Scientist: The binder covers a patch of strands and loops on zebrafish beta-2-microglobulin, the light chain of MHC class I molecules.

The target sequence is: KVSTPKVHVYSHFPGEYGKPNTLICYVSSFHPPDISIELLKNGQVMSDTKQTDLAFEKGWQFHLTKSVAFTPEKGDEYTCSVRHMKETKKFSWEPNM

The starting minibinder, 63 residues long, is: GLLSEEEKEERSREVARAYRNSPDLRKKLRIENYEKLSEEEFYRRVRPRQERQFEEYERRLAQ

Backbone model:
Amino acid sequence: KVSTPKVHVYSHFPGEYGKPNTLICYVSSFHPPDISIELLKNGQVMSDTKQTDLAFEKGWQFHLTKSVAFTPEKGDEYTCSVRHMKETKKFSWEPNM
Amino acid sequence: GLLSEEEKEERSREVARAYRNSPDLRKKLRIENYEKLSEEEFYRRVRPRQERQFEEYERRLAQ
């Protein structure tokens, strides 16, 4: 049965400009497991990202995490782009969260 | 409940298709020339990874 992914975008440390950090996109509760996750800086795919292995959860649902090291700067926009079942949705990182 | 063999096989084949379609997941399998592998060959590479997850799931139920 199709289940739409839940998406959470956050950083490992509080989002301070000019300080090294890790951008994290946690994508969960989805089925079928075919999915694409990309981390974008100002609309461009970021390099050197790491993604966890596809993991099984209760209820026939899966989760994945994709992360990347970054140093946020004022004026930059970071998003997590998730494609599932031919739909693509984008989720912005909010540094003051 | 415990997962039947039929459920494990069906789920593993769904996961194998996800692995085939994802460069990030393919890296986990360390497959060279993945384009030359059949779906059945992908399933054979993926099934052991899924089996470990099935074992963990069933272990949690026993607690």

What does that surface offer?

Colleague: The target presents nonpolar side chains at Pro33, Leu54, Phe56, Trp60 and Phe62, alongside polar ones at Asp34, Gln51, Asp53 and Lys66. All structures and binding outcomes here are computed predictions, not measurements.

Scientist: Each trial alters the parent sequence, the best binder so far. What comes of changing asparagine 21 to histidine?

Colleague: Predicted binding is about the same, so the parent stays. Either side chain reaches from helix 1 to hydrogen-bond with the target's Asp34, which suggests that they do the same job.

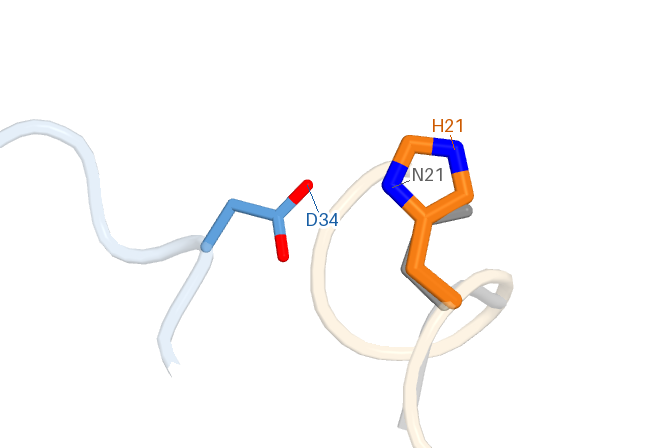
Asparagine 21 to histidine is shown near target Asp34, with the old side chain gray, the new one orange and the target blue. Each close-up shows one of several predicted models, with close polar atoms joined by dashes; a bond that most other predictions lack is treated as absent in the text.

Scientist: And aspartate 24 to glutamate, in helix 2?

Colleague: It is expected neither to help nor to hurt, and is not kept. The longer acid still touches target Gln51 but loses the salt bridge to Lys66. Other contacts shift too, and a new hydrogen bond from binder Arg11 to target His31 may offset the loss.

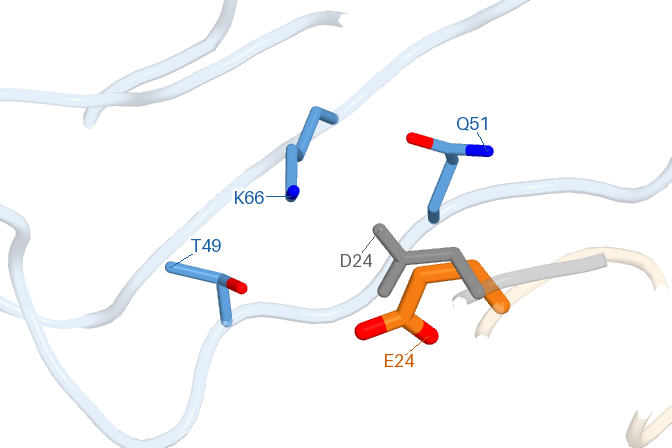
Aspartate 24 to glutamate appears with target Thr49, Gln51 and Lys66.

Scientist: What about arginine 11 to leucine, glutamate 14 to lysine and valine 15 to arginine together?

Colleague: That design is predicted to bind far more weakly and is dropped. In the parent, these helix 1 residues rest on the target: Arg11 on Trp60, Glu14 on Pro33, and Val15 on Leu54 and Phe62. The variant cannot be placed reliably. A long, charged arginine may suit valine's nonpolar site poorly, but no single replacement can be blamed.

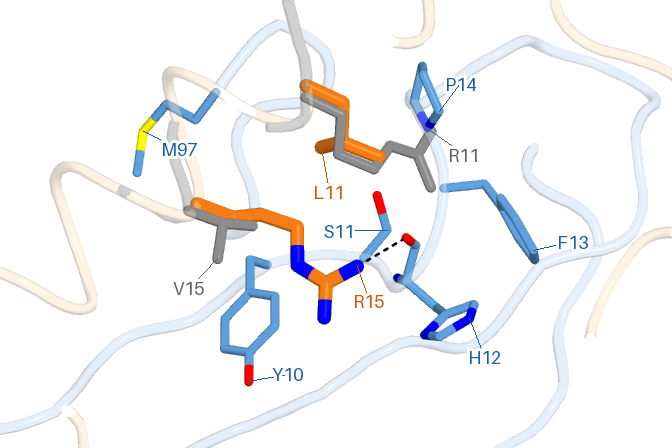
Arginine 11 to leucine and valine 15 to arginine are shown with target Tyr10, His12 and Phe13, the old binder overlaid on the new pose.

Scientist: How does lysine 28 to leucine fare?

Colleague: Expected binding holds level, and lysine stays. From helix 2, Lys28 hydrogen-bonds to the target's Gln51 backbone and lies against Thr52 and Asp53. Leucine retains only the Asp53 contact, so that hydrogen bond seems dispensable.

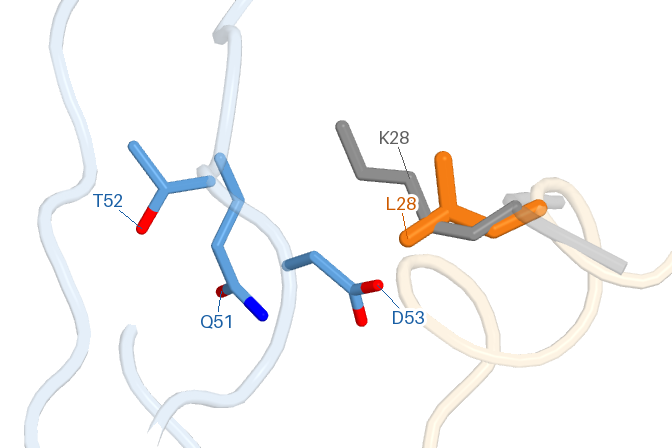
Lysine 28 to leucine is drawn with target Gln51, Thr52 and Asp53.

Scientist: What does asparagine 21 to alanine do?

Colleague: It is expected to hurt slightly, so asparagine remains. Alanine's methyl group cannot hydrogen-bond to target Asp34 and finds no lasting contact. Since histidine preserves both that bond and the predicted binding, a polar partner for Asp34 appears modestly useful.

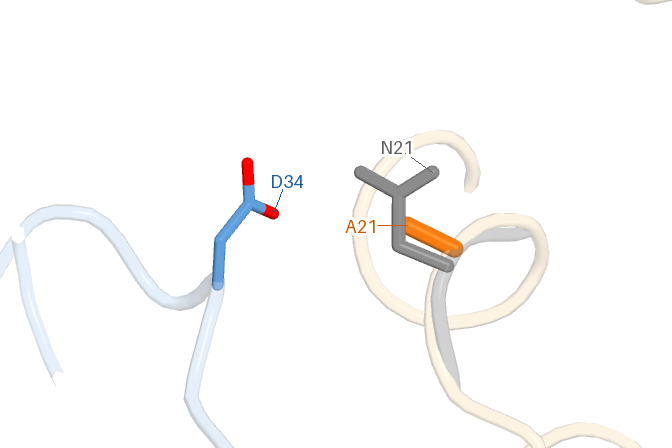
Asparagine 21 to alanine is shown beside target Asp34.

Scientist: Suppose a trial combines serine 22 to asparagine, glutamate 39 to aspartate and glutamine 53 to leucine?

Colleague: The result is predicted to bind more tightly and becomes the parent sequence. In a binder loop, Ser22 only grazes target Gln51, whereas Asn22 hydrogen-bonds to the target's Ile35 backbone. Binder position 39, in helix 3, has no persistent contact either way.

Further along that helix, Gln53 hydrogen-bonds to the backbone of target Leu54 and Phe56. Leu53 gives up those bonds and nestles against the Phe56 and Phe62 rings. Binder Glu56 and Arg60 also gain contact with Phe56, and binder Tyr57 with target Trp60, while binder Leu3 and Val15 lose contacts. Better coverage of the aromatic patch is a plausible cause, though this trial cannot divide the credit.

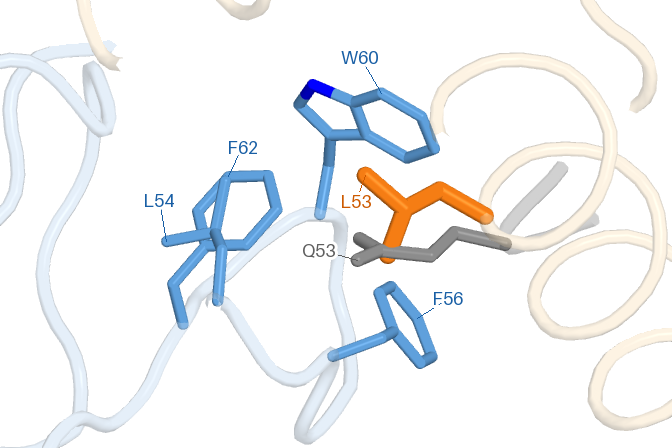
Glutamine 53 to leucine is shown with target Leu54, Phe56, Trp60 and Phe62, the old binder overlaid on the new pose.

Scientist: On that parent, what about arginine 11 to tryptophan?

Colleague: Weaker binding is predicted, and the replacement is rejected. Arginine leans on target Trp60, while tryptophan reaches both Trp60 and Phe62. Binder Arg60 also trades its hydrogen bond with target Glu57 for one with Lys58. These contacts do not readily explain the decline.

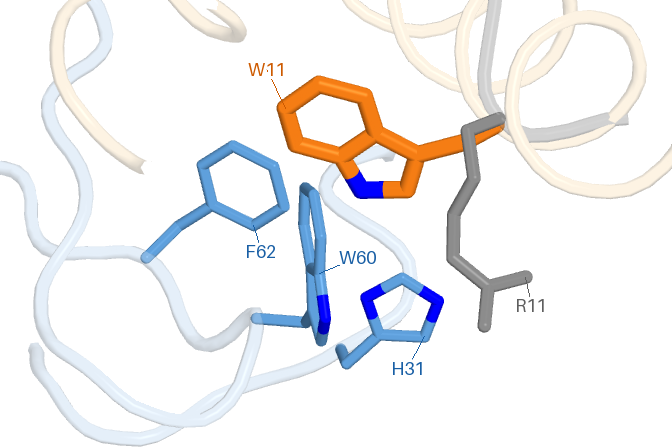
Arginine 11 to tryptophan appears with target His31, Trp60 and Phe62.

Scientist: And arginine 60 to asparagine, late in helix 3?

Colleague: The prediction is essentially unchanged, so the parent stands. Arginine touches target Phe56 and Glu57 and hydrogen-bonds to the latter's backbone. The shorter asparagine meets Lys58 instead, suggesting that this edge accepts different arrangements.

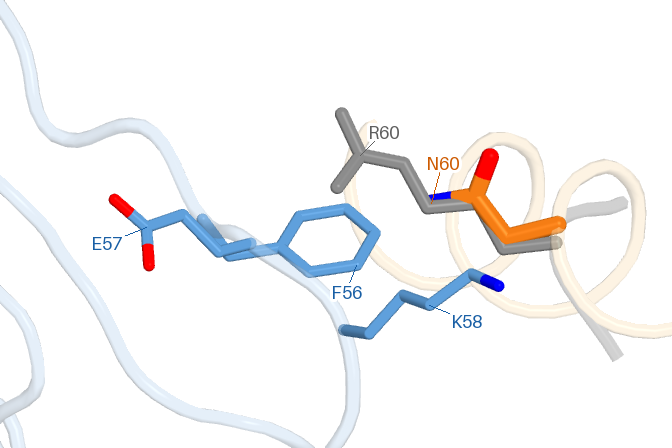
Arginine 60 to asparagine is drawn with target Phe56, Glu57 and Lys58.

Scientist: What follows from arginine 11 to tryptophan, valine 15 to arginine and tyrosine 19 to aspartate?

Colleague: Together they are expected to hurt greatly, and none is kept. No dependable bound arrangement emerges. In the parent, Arg11 lies on target Trp60, Val15 skims the surface, and Tyr19 hydrogen-bonds to target Asp53 while covering Leu54. Aspartate removes that ring and could repel Asp53. However, Trp11 is already unfavorable alone, and Arg15 features in the earlier large decline, so the cause remains unresolved.

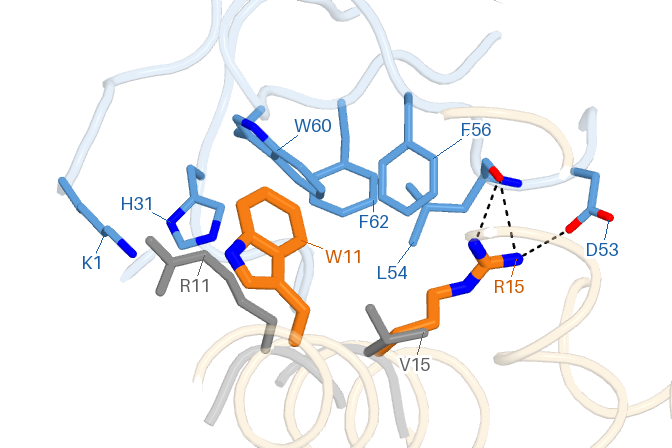
Arginine 11 to tryptophan and valine 15 to arginine are shown with target Asp53, Leu54, Phe56, Trp60 and Phe62.

Scientist: How about asparagine 21 to arginine, leucine 53 to glutamine and leucine 61 to alanine?

Colleague: This design is predicted to bind about as well as the parent, which stays. Binder Arg21 replaces the hydrogen bond to target Asp34 with a salt bridge. Binder Gln53 regains its bonds to the target's Leu54 and Phe56 backbone but loses touch with Phe62. Neither residue at binder position 61 engages the target consistently. Gains and losses may cancel.

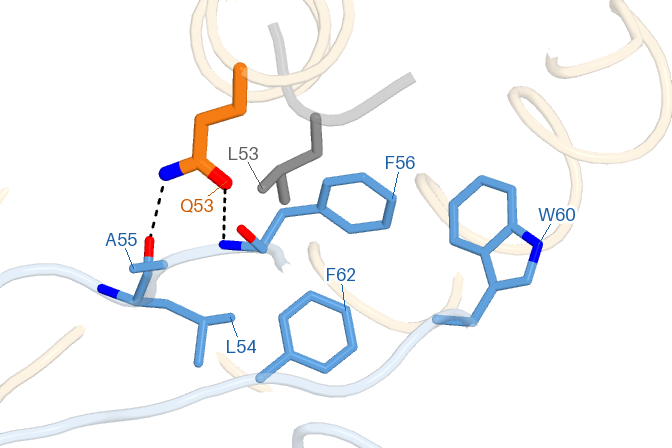
Leucine 53 to glutamine appears with target Leu54, Ala55, Phe56, Trp60 and Phe62.

Scientist: What happens with alanine 18 to valine?

Colleague: Much weaker binding is predicted, so alanine stays. Its methyl group on helix 1 fits against target Pro33 and Asp34, and with valine the binder has no convincing placement. The likely reason is too little room for a branched side chain.

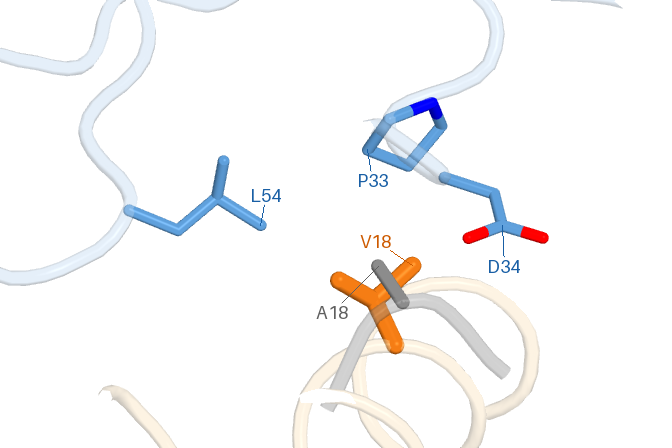
Alanine 18 to valine is drawn with target Pro33, Asp34 and Leu54.

Scientist: And lysine 27 to alanine?

Colleague: It is expected to help slightly and is carried forward. Neither side chain at this helix 2 position holds a contact with the target, so the interface offers no explanation. Alanine's preference for helices might contribute.

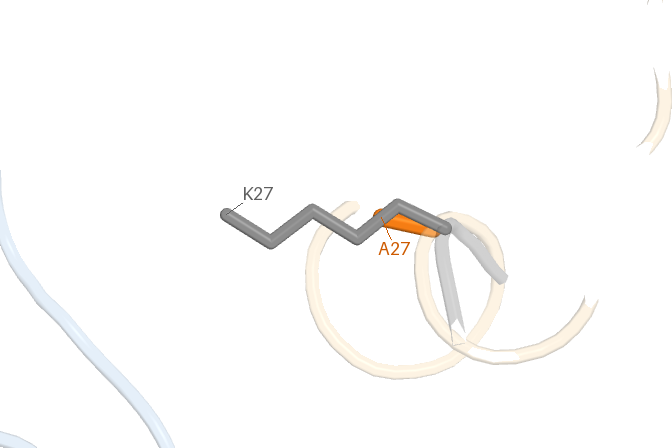
Lysine 27 to alanine is shown with no target residue near enough to draw.

Scientist: What about arginine 30 to lysine?

Colleague: No real change in binding is expected, and arginine remains. This loop position keeps its positive charge and has no regular target partner before or after. Binder Arg52 gains a hydrogen bond to the target's Leu54 backbone, without evident benefit.

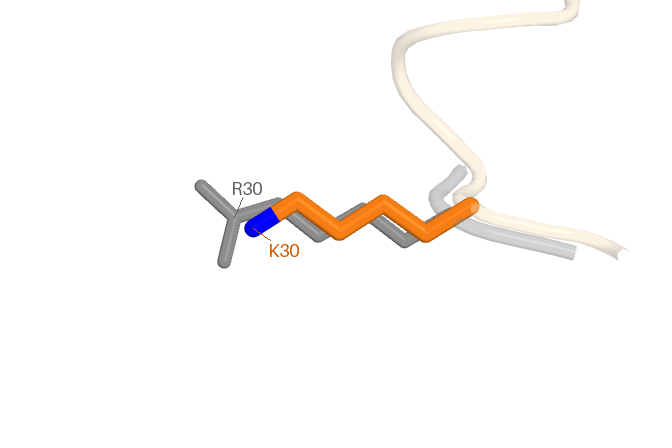
Arginine 30 to lysine is shown with no target residue within drawing range.

Scientist: How does leucine 29 to alanine turn out?

Colleague: The variant is predicted to bind more tightly and becomes the parent sequence. Contacts do not account for this, since neither residue has a stable one with the target. A smaller side chain may let helix 2 settle differently, but that is conjecture.

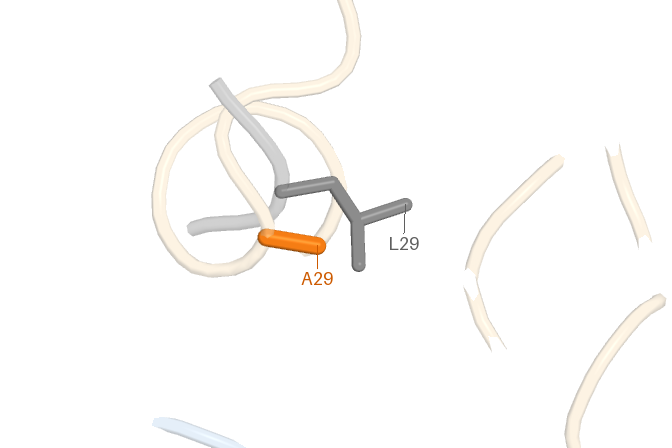
Leucine 29 to alanine appears with no target residue close enough to include.

Scientist: And leucine 53 to glutamine on its own?

Colleague: That is expected to hurt badly, so leucine stays. Leu53 sits against target Phe56 and Phe62, while the glutamine variant has no trustworthy pose. This suggests that the present parent relies on nonpolar contact there. Context seems to matter, because glutamine is accommodated in the starting design and in the earlier combination with Arg21 and Ala61.

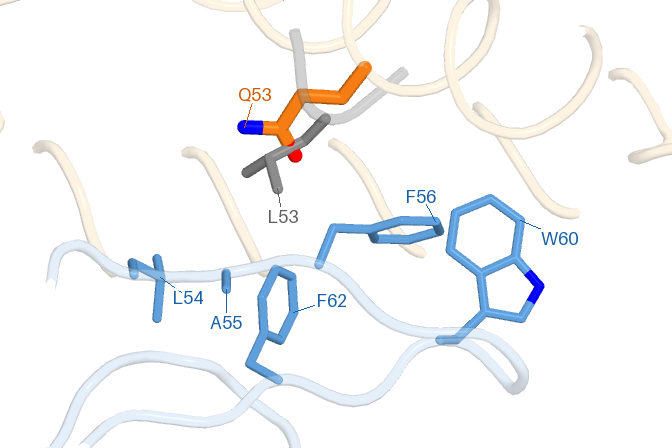
Leucine 53 to glutamine is drawn with target Leu54, Ala55, Phe56, Trp60 and Phe62.

Scientist: Which design is best overall?

Colleague: The one carrying serine 22 to asparagine, lysine 27 to alanine, leucine 29 to alanine, glutamate 39 to aspartate and glutamine 53 to leucine. It is predicted to bind far more tightly than the start, with moderate confidence in the modelled interface.

Its sequence is: GLLSEEEKEERSREVARAYRNNPDLRAKARIENYEKLSDEEFYRRVRPRQERLFEEYERRLAQ

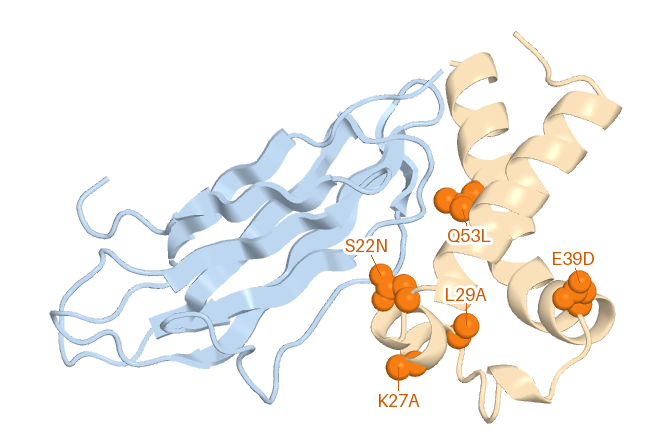
The final complex shows the target in pale blue and the binder in pale orange, with side chains that differ from the start as orange spheres.

Scientist: So what does this target want from a binder?

Colleague: The predictions favor a nonpolar leucine at binder position 53 against target Phe56 and Phe62, and a small alanine at 18 against Pro33 and Asp34. They mildly favor a hydrogen-bond donor at 21 for Asp34, and prefer arginine to tryptophan at 11, beside target Trp60. Binder Tyr19 and Arg49 supply polar partners for target Asp53, Asn22 bonds to the target backbone, and Tyr57 covers the aromatic patch, though none of these is tested alone. Away from the interface, alanine is favored at binder position 29 and slightly at 27, while 24, 28, 30 and 60 tolerate the replacements tried.

The predictions argue against extra bulk at 18, glutamine alone at 53 in the final design, and the helix 1 combinations that put arginine at 15.